The binder, a nanobody, covers a surface of bacterial adenylate kinase made up of several helices, a short strand and the neighbouring loops, where charged and polar side chains mix with hydrophobic ones.

Target sequence: MNIVFLGPPGAGKGTYADILSNMLNLPVIATGDLFRAEIERGTELGKKVEHYVKTGELVPDDIVIKLIENIIDSEEAKGGVIFDGFPRTVAQAKKLDELLAQRGKGIDIVIELSVPDDVIVRRLSSRRICPKCGRIYNLISNPPKDDEKCDFDGEKLIQRDDDKPETIRKRLKVYYERSAPLVSYYKSGKASKYLIIDTSRSVEDGYKNMIAALKGLGFELRTR

Starting nanobody: DVQLVESGGGLVQAGGSLRLSCAASGFNVRVHDMYWGRQAPGKGREWVSGISRIYGETYYADSVKGRFTISRDNAKNTLYLQMNNLKPEDTALYYCARIEHGPDSPLYWGQGTQVTVSS

Backbone model:
Amino acid sequence: MNIVFLGPPGAGKGTYADILSNMLNLPVIATGDLFRAEIERGTELGKKVEHYVKTGELVPDDIVIKLIENIIDSEEAKGGVIFDGFPRTVAQAKKLDELLAQRGKGIDIVIELSVPDDVIVRRLSSRRICPKCGRIYNLISNPPKDDEKCDFDGEKLIQRDDDKPETIRKRLKVYYERSAPLVSYYKSGKASKYLIIDTSRSVEDGYKNMIAALKGLGFELRTR
Amino acid sequence: DVQLVESGGGLVQAGGSLRLSCAASGFNVRVHDMYWGRQAPGKGREWVSGISRIYGETYYADSVKGRFTISRDNAKNTLYLQMNNLKPEDTALYYCARIEHGPDSPLYWGQGTQVTVSS
Repeated sequence: MNIVFLGPPGAGKGTYADILSNMLNLPVIATGDLFRAEIERGTELGKKVEHYVKTGELVPDDIVIKLIENIIDSEEAKGGVIFDGFPRTVAQAKKLDELLAQRGKGIDIVIELSVPDDVIVRRLSSRRICPKCGRIYNLISNPPKDDEKCDFDGEKLIQRDDDKPETIRKRLKVYYERSAPLVSYYKSGKASKYLIIDTSRSVEDGYKNMIAALKGLGFELRTR
Repeated sequence: DVQLVESGGGLVQAGGSLRLSCAASGFNVRVHDMYWGRQAPGKGREWVSGISRIYGETYYADSVKGRFTISRDNAKNTLYLQMNNLKPEDTALYYCARIEHGPDSPLYWGQGTQVTVSS
């Protein structure tokens, strides 16, 4: 079974992709995470893509598609995968459909995470990061124990420059403009189911909403 | 709940061996990238070894290559670190961790198990 996650920054895609991955025993494929790991390890692929990742440019589609093809053909992906952050364009979505179709497969479910803009602004503007170990805190939902310091190393936590409210709203506008054709592409597809999941509340509520929606499609799931 | 519980640490003579275990609950180790890290007294955290969810590829910090071996048992939902030819500089609190998937995922790791290598 092959699943695509869609949603704006701060919608909780990583969190809910992890939850679904464990329930379905399917690996999550996030090309950005894979490329960063290759760069950190100094592989040939990492060196090839390092420029694009550092400058924020998109990795060329032929490199991304070859990575996806190799993953789809792996034993670990035999039962299917969960795509997060890919595809990002209709062109990539069409190429993914072609790769899967060549193997008698397709995208079965597209999951769009839905969160009001003001909730996203509150979530991201409250985020703090330890610059030393990379731990992530949220001043409202997961605060550090003492004085905005990392619980593990005592380092002063920082706020990302792009987590300021006005910058967050710009990021949301860009996301919706870029994602609209991709959303339309998948909604027009007759082979896949399209689900919209409210993740504006707690992780527990979003989990329950996702379980109910998947059960409504006839999937048998473990409850938590 | 997601939990990671390390065990197998202790006191060992230089040149000796230990096997660490990390019992996972609340998630499947098969579908996540997992790693071992360590923290020596007065030092920052050091990446030691990892195992990928795709292909089961293993990788190691230069300081431990050829001496340490990471593995996992998916049926037992357990991660392992075999440590051979231990040196005093390997003395640290060893912890296992689940690598975050994306910037929104919480980071999970255990409390750690102490390894002390005497000269």

All structures and outcomes here are computed predictions, and real binding may differ. Residues are numbered sequentially along each chain, not by an antibody scheme.

Problem: Does S to Y at position 105, in CDR3, make the binder less effective at binding the target?

Solution: No, it is predicted to be about equally effective. Neither version can be placed reliably on the target, so there are no contacts to compare. The starting design remains the running best.

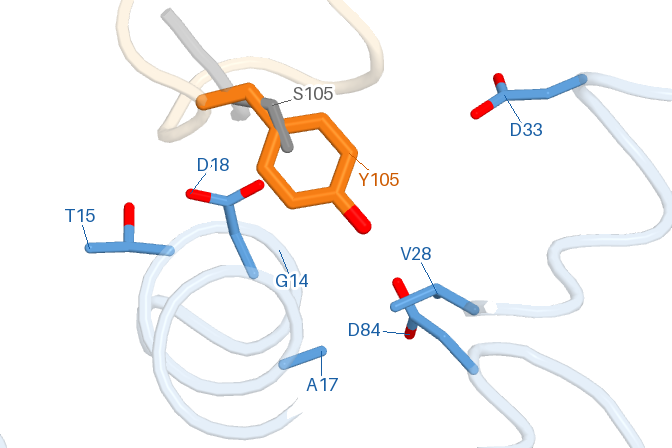
S to Y at position 105, with the old side chain gray, the new one orange and target residues, including T15, D18 and V28, blue. Dashes in these pictures mark polar contacts in a single prediction; only those that persist from model to model count as bonds in the text.

Problem: Is the design with N to L at position 28, in CDR1, worth synthesizing for tighter binding?

Solution: Likely yes: predicted binding improves, and it becomes the running best. The previously uncertain pose is now defined. L28 rests against target N22, N25 and R222, and its backbone hydrogen-bonds to N22. A nonpolar side chain may help seat the loop here.

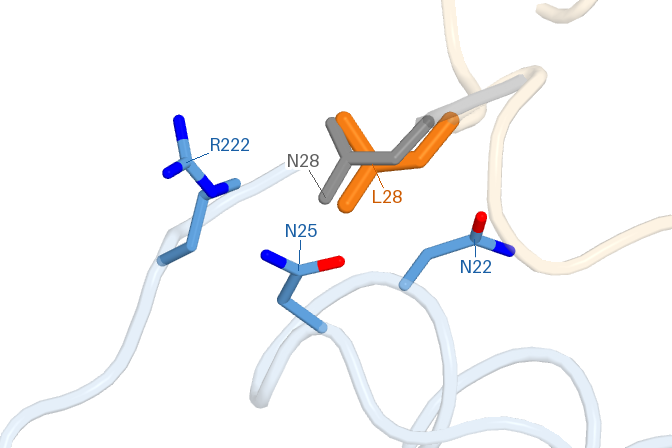
N to L at position 28, with target N22, N25 and R222.

Problem: Does E to P at position 100, in CDR3, make the association less stable?

Solution: No, the modelled association is more stable, and the replacement is kept. E100 only grazes target I136, and P100 only grazes target D18. The pose shifts, however: binder H32 meets target S21, binder R53 forms a salt bridge with target D33, and binder I54 reaches target L34, while some CDR1 contacts disappear. Proline may act indirectly, by stiffening the loop or removing a charge.

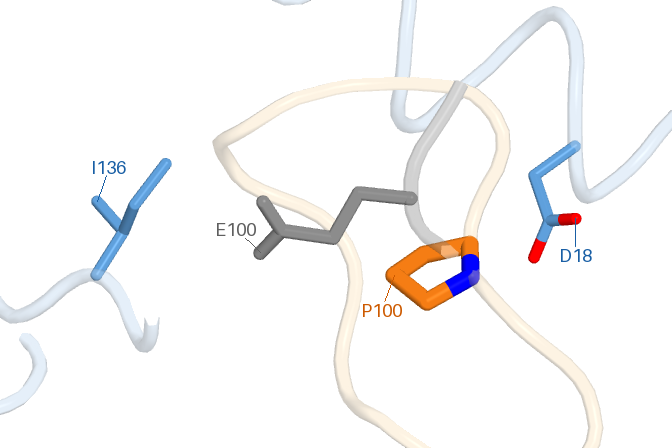
E to P at position 100, with target D18 and I136.

Problem: Do L to T at position 28 and V to L at position 31, both in CDR1, make the binder less effective?

Solution: Yes, predicted binding is weaker, and neither is kept. T28 hydrogen-bonds to target N25, where leucine lies against it, and L31 covers target N25, L26 and P27 just as valine does. Elsewhere, losses include the salt bridge from binder R72 to target E76. Neither replacement can be blamed individually.

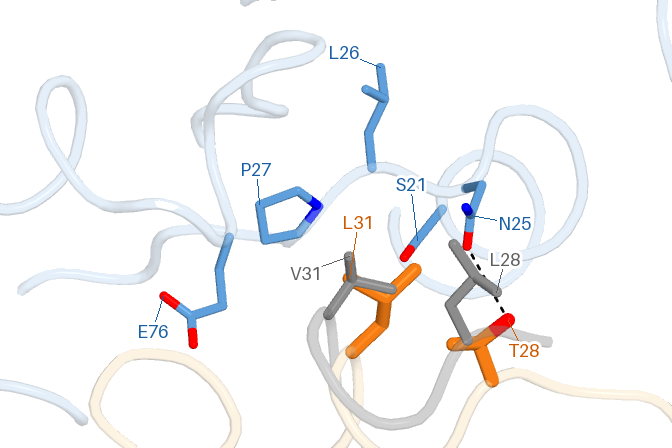
L to T at position 28 and V to L at position 31, with target N25, L26 and P27.

Problem: Is H to L at position 101, in CDR3, worth making if the goal is tighter binding?

Solution: Probably not; predicted binding looks unchanged, so the running best stands. Both side chains lie against target D18 and V28, suggesting that the histidine ring is dispensable. Contacts gained and lost elsewhere may cancel out.

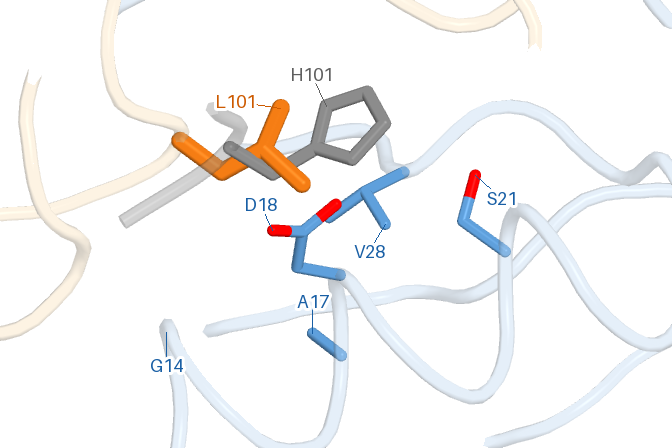
H to L at position 101, with target D18 and V28.

Problem: Does L to I at position 107, in CDR3, destabilize the association?

Solution: No, computed stability rises, giving a new running best. Leucine scarcely reaches target R135, whereas isoleucine settles against it, although binder H101 loses some contact with target D18. Branching closer to the backbone may fit better along the arginine's hydrocarbon stem.

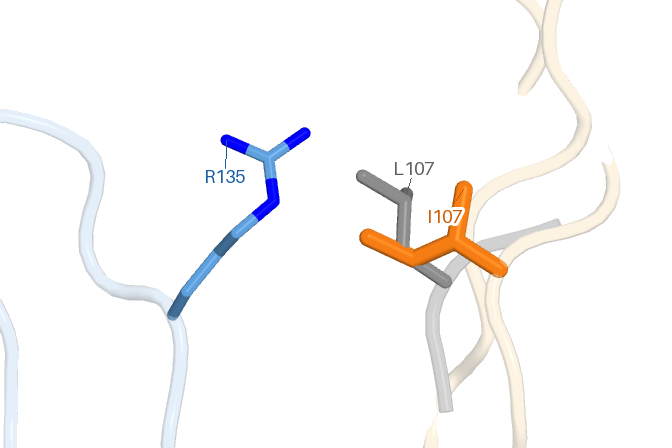
L to I at position 107, with target R135.

Problem: Does I to Y at position 54, in CDR2, render the binder less effective?

Solution: Yes, far less effective in the prediction, so isoleucine stays. I54 nestles among target D33, L34, A37 and I71, a largely hydrophobic helical patch. With tyrosine, the binder has no dependable placement, perhaps because the ring is too bulky.

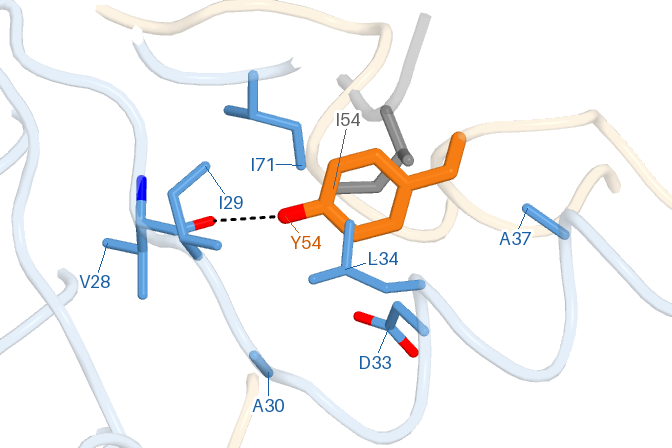
I to Y at position 54, with target D33, L34, A37 and I71.

Problem: Does R to F at position 30, in CDR1, merit synthesis for tighter binding?

Solution: No, it is expected to bind far worse and is dropped. R30 lies against target E76 and K78. Phenylalanine removes the like charge near K78, yet the pose becomes uncertain. A flexible, polar side chain may suit this charged loop better than an aromatic ring.

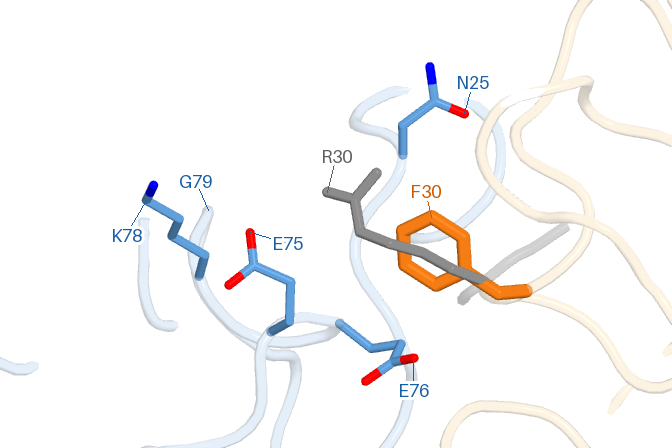
R to F at position 30, with target E76 and K78.

Problem: Does I to N at position 54, in CDR2, make the complex less stable?

Solution: Yes, the modelled complex is far less stable, and the running best is unchanged. Isoleucine's contacts around target L34, A37 and I71 give way to an unreliable pose. Since both small, polar asparagine and large tyrosine fare badly, the patch seems to prefer a medium-sized aliphatic group.

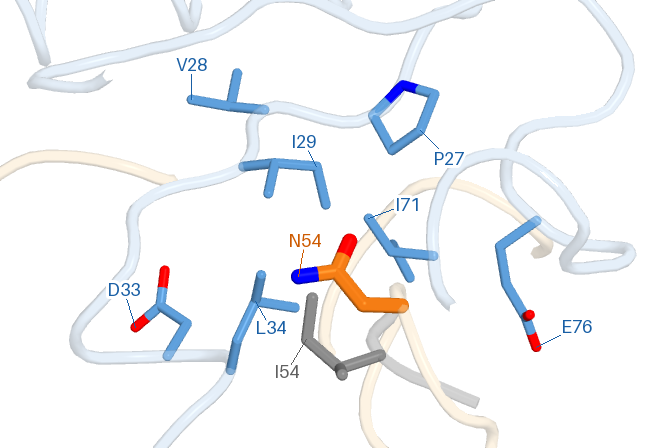
I to N at position 54, laid onto the earlier design's pose, with target D33, L34 and I71.

Problem: Is the binder less effective with I to Q at position 99, in CDR3?

Solution: Yes, predicted binding falls sharply, so I99 stays. Isoleucine only brushes target R135, and glutamine makes no consistent target contact. That small difference hardly explains the drop. Binder I54 also loses target D33, L34 and A37, so I99 may help hold the wider pose.

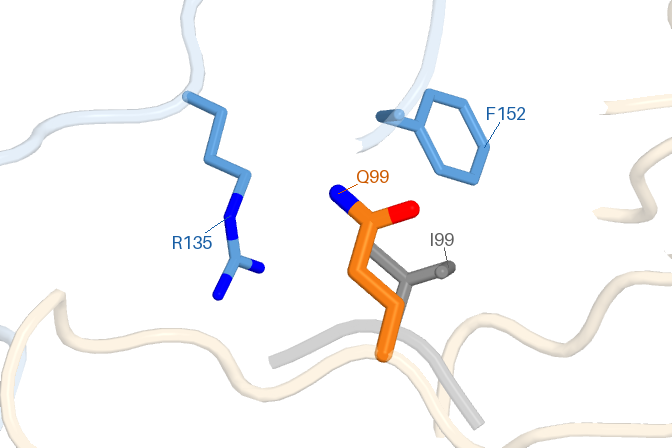
I to Q at position 99, with target R135 and F152.

Problem: Is the design with L to I at position 28, in CDR1, worth making for tighter binding?

Solution: No, computed binding is far worse, and leucine is retained. Both isomers touch target N25, so local contacts do not explain the result. Elsewhere, binder I54 loses target D33 and A37, and binder G56 loses its backbone hydrogen bond to target E76. Isoleucine and the earlier threonine both branch next to the backbone, which may disturb the loop.

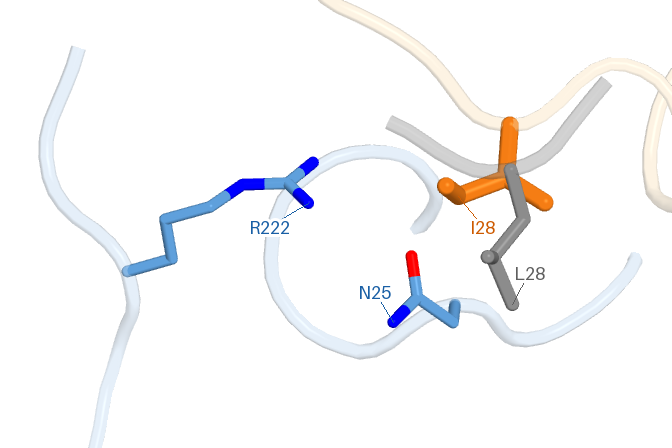
L to I at position 28, with target N25 and R222.

Problem: Does R to Y at position 53, in CDR2, make the association less stable?

Solution: Yes, far less stable as modelled, and the replacement is discarded. R53 forms a salt bridge with target D33 and a hydrogen bond to the backbone of target V28. The tyrosine design finds no clear pose, plausibly because a neutral ring cannot replace that charge pairing.

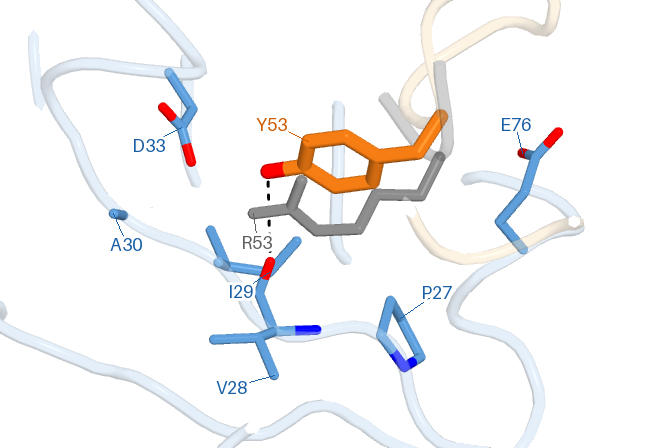
R to Y at position 53, with target V28 and D33.

Problem: Do H to N at position 32, in CDR1, and H to L at position 101, in CDR3, make the binder less effective?

Solution: No, it is predicted to be more effective, and both enter the running best. H32 leans on target S21, whereas N32 hydrogen-bonds to target N22. L101 lies against target D18 and V28, giving up H101's hydrogen bonds to target D18 and D84. Binder R30, Y35 and W47 gain contacts, while R30 and I54 also shed some. L101 alone is neutral in an earlier background, which points toward N32, but no design isolates it.

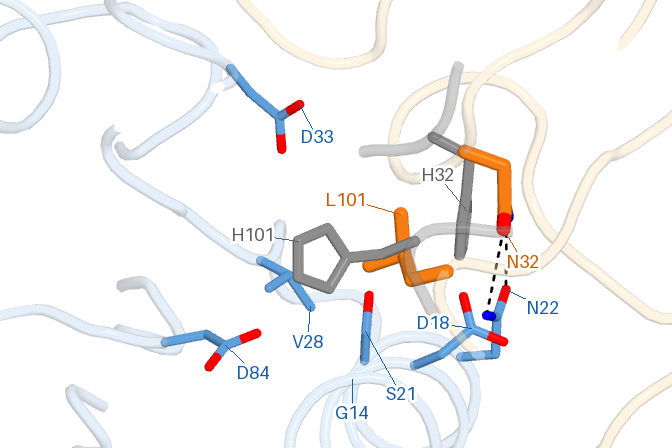
H to N at position 32 and H to L at position 101, with target D18, S21, N22 and V28.

Problem: Is D to Y at position 104, in CDR3, worth synthesizing for tighter binding?

Solution: Probably not; expected binding is about the same, and aspartate stays. Both residues touch target T15 and V203. Tyrosine gives up a hydrogen bond to T15 and reaches target S141, apparently an even trade.

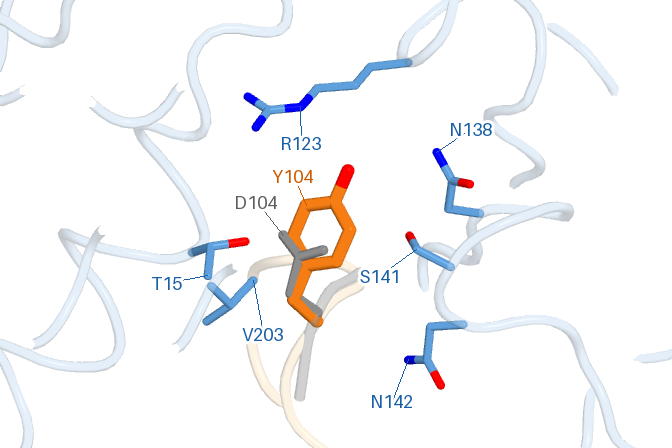
D to Y at position 104, with target T15, S141 and V203.

The best design overall carries the replacements L28, N32, P100, L101 and I107. It is predicted to bind far better than the start, with a confidently modelled interface.

Final sequence: DVQLVESGGGLVQAGGSLRLSCAASGFLVRVNDMYWGRQAPGKGREWVSGISRIYGETYYADSVKGRFTISRDNAKNTLYLQMNNLKPEDTALYYCARIPLGPDSPIYWGQGTQVTVSS

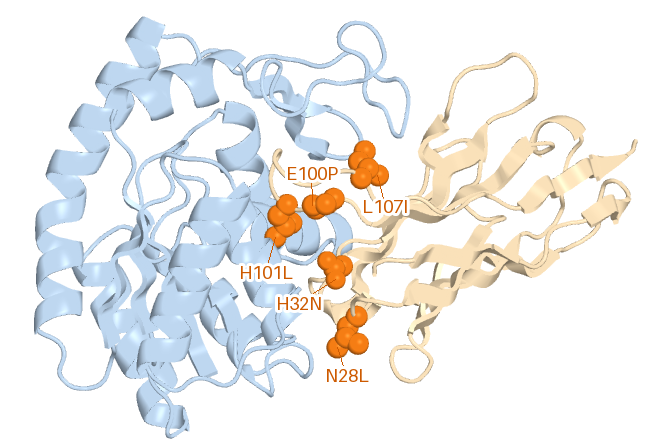
The whole final complex, with the target pale blue, the binder pale orange and side chains that differ from the start as orange spheres.

Against this target, the predictions favor a binder that engages all three CDRs. In CDR1, they favor leucine at 28 beside target N25, arginine at 30, and asparagine at 32 (tested only with leucine at 101) bonding to target N22. In CDR2, they favor positively charged arginine at 53 for target D33 and aliphatic isoleucine at 54 by target A37. In CDR3, they favor proline at 100 and isoleucines at 99 and 107 against target R135. Binder framework residues R45, W47, Y95 and W109 also surround target F152, though none is varied.

Binder positions 101 and 104 tolerate the alternatives tried. The predictions disfavor aromatic replacements at 30, 53 and 54, polar amides at 54 and 99, and branching next to the backbone at 28.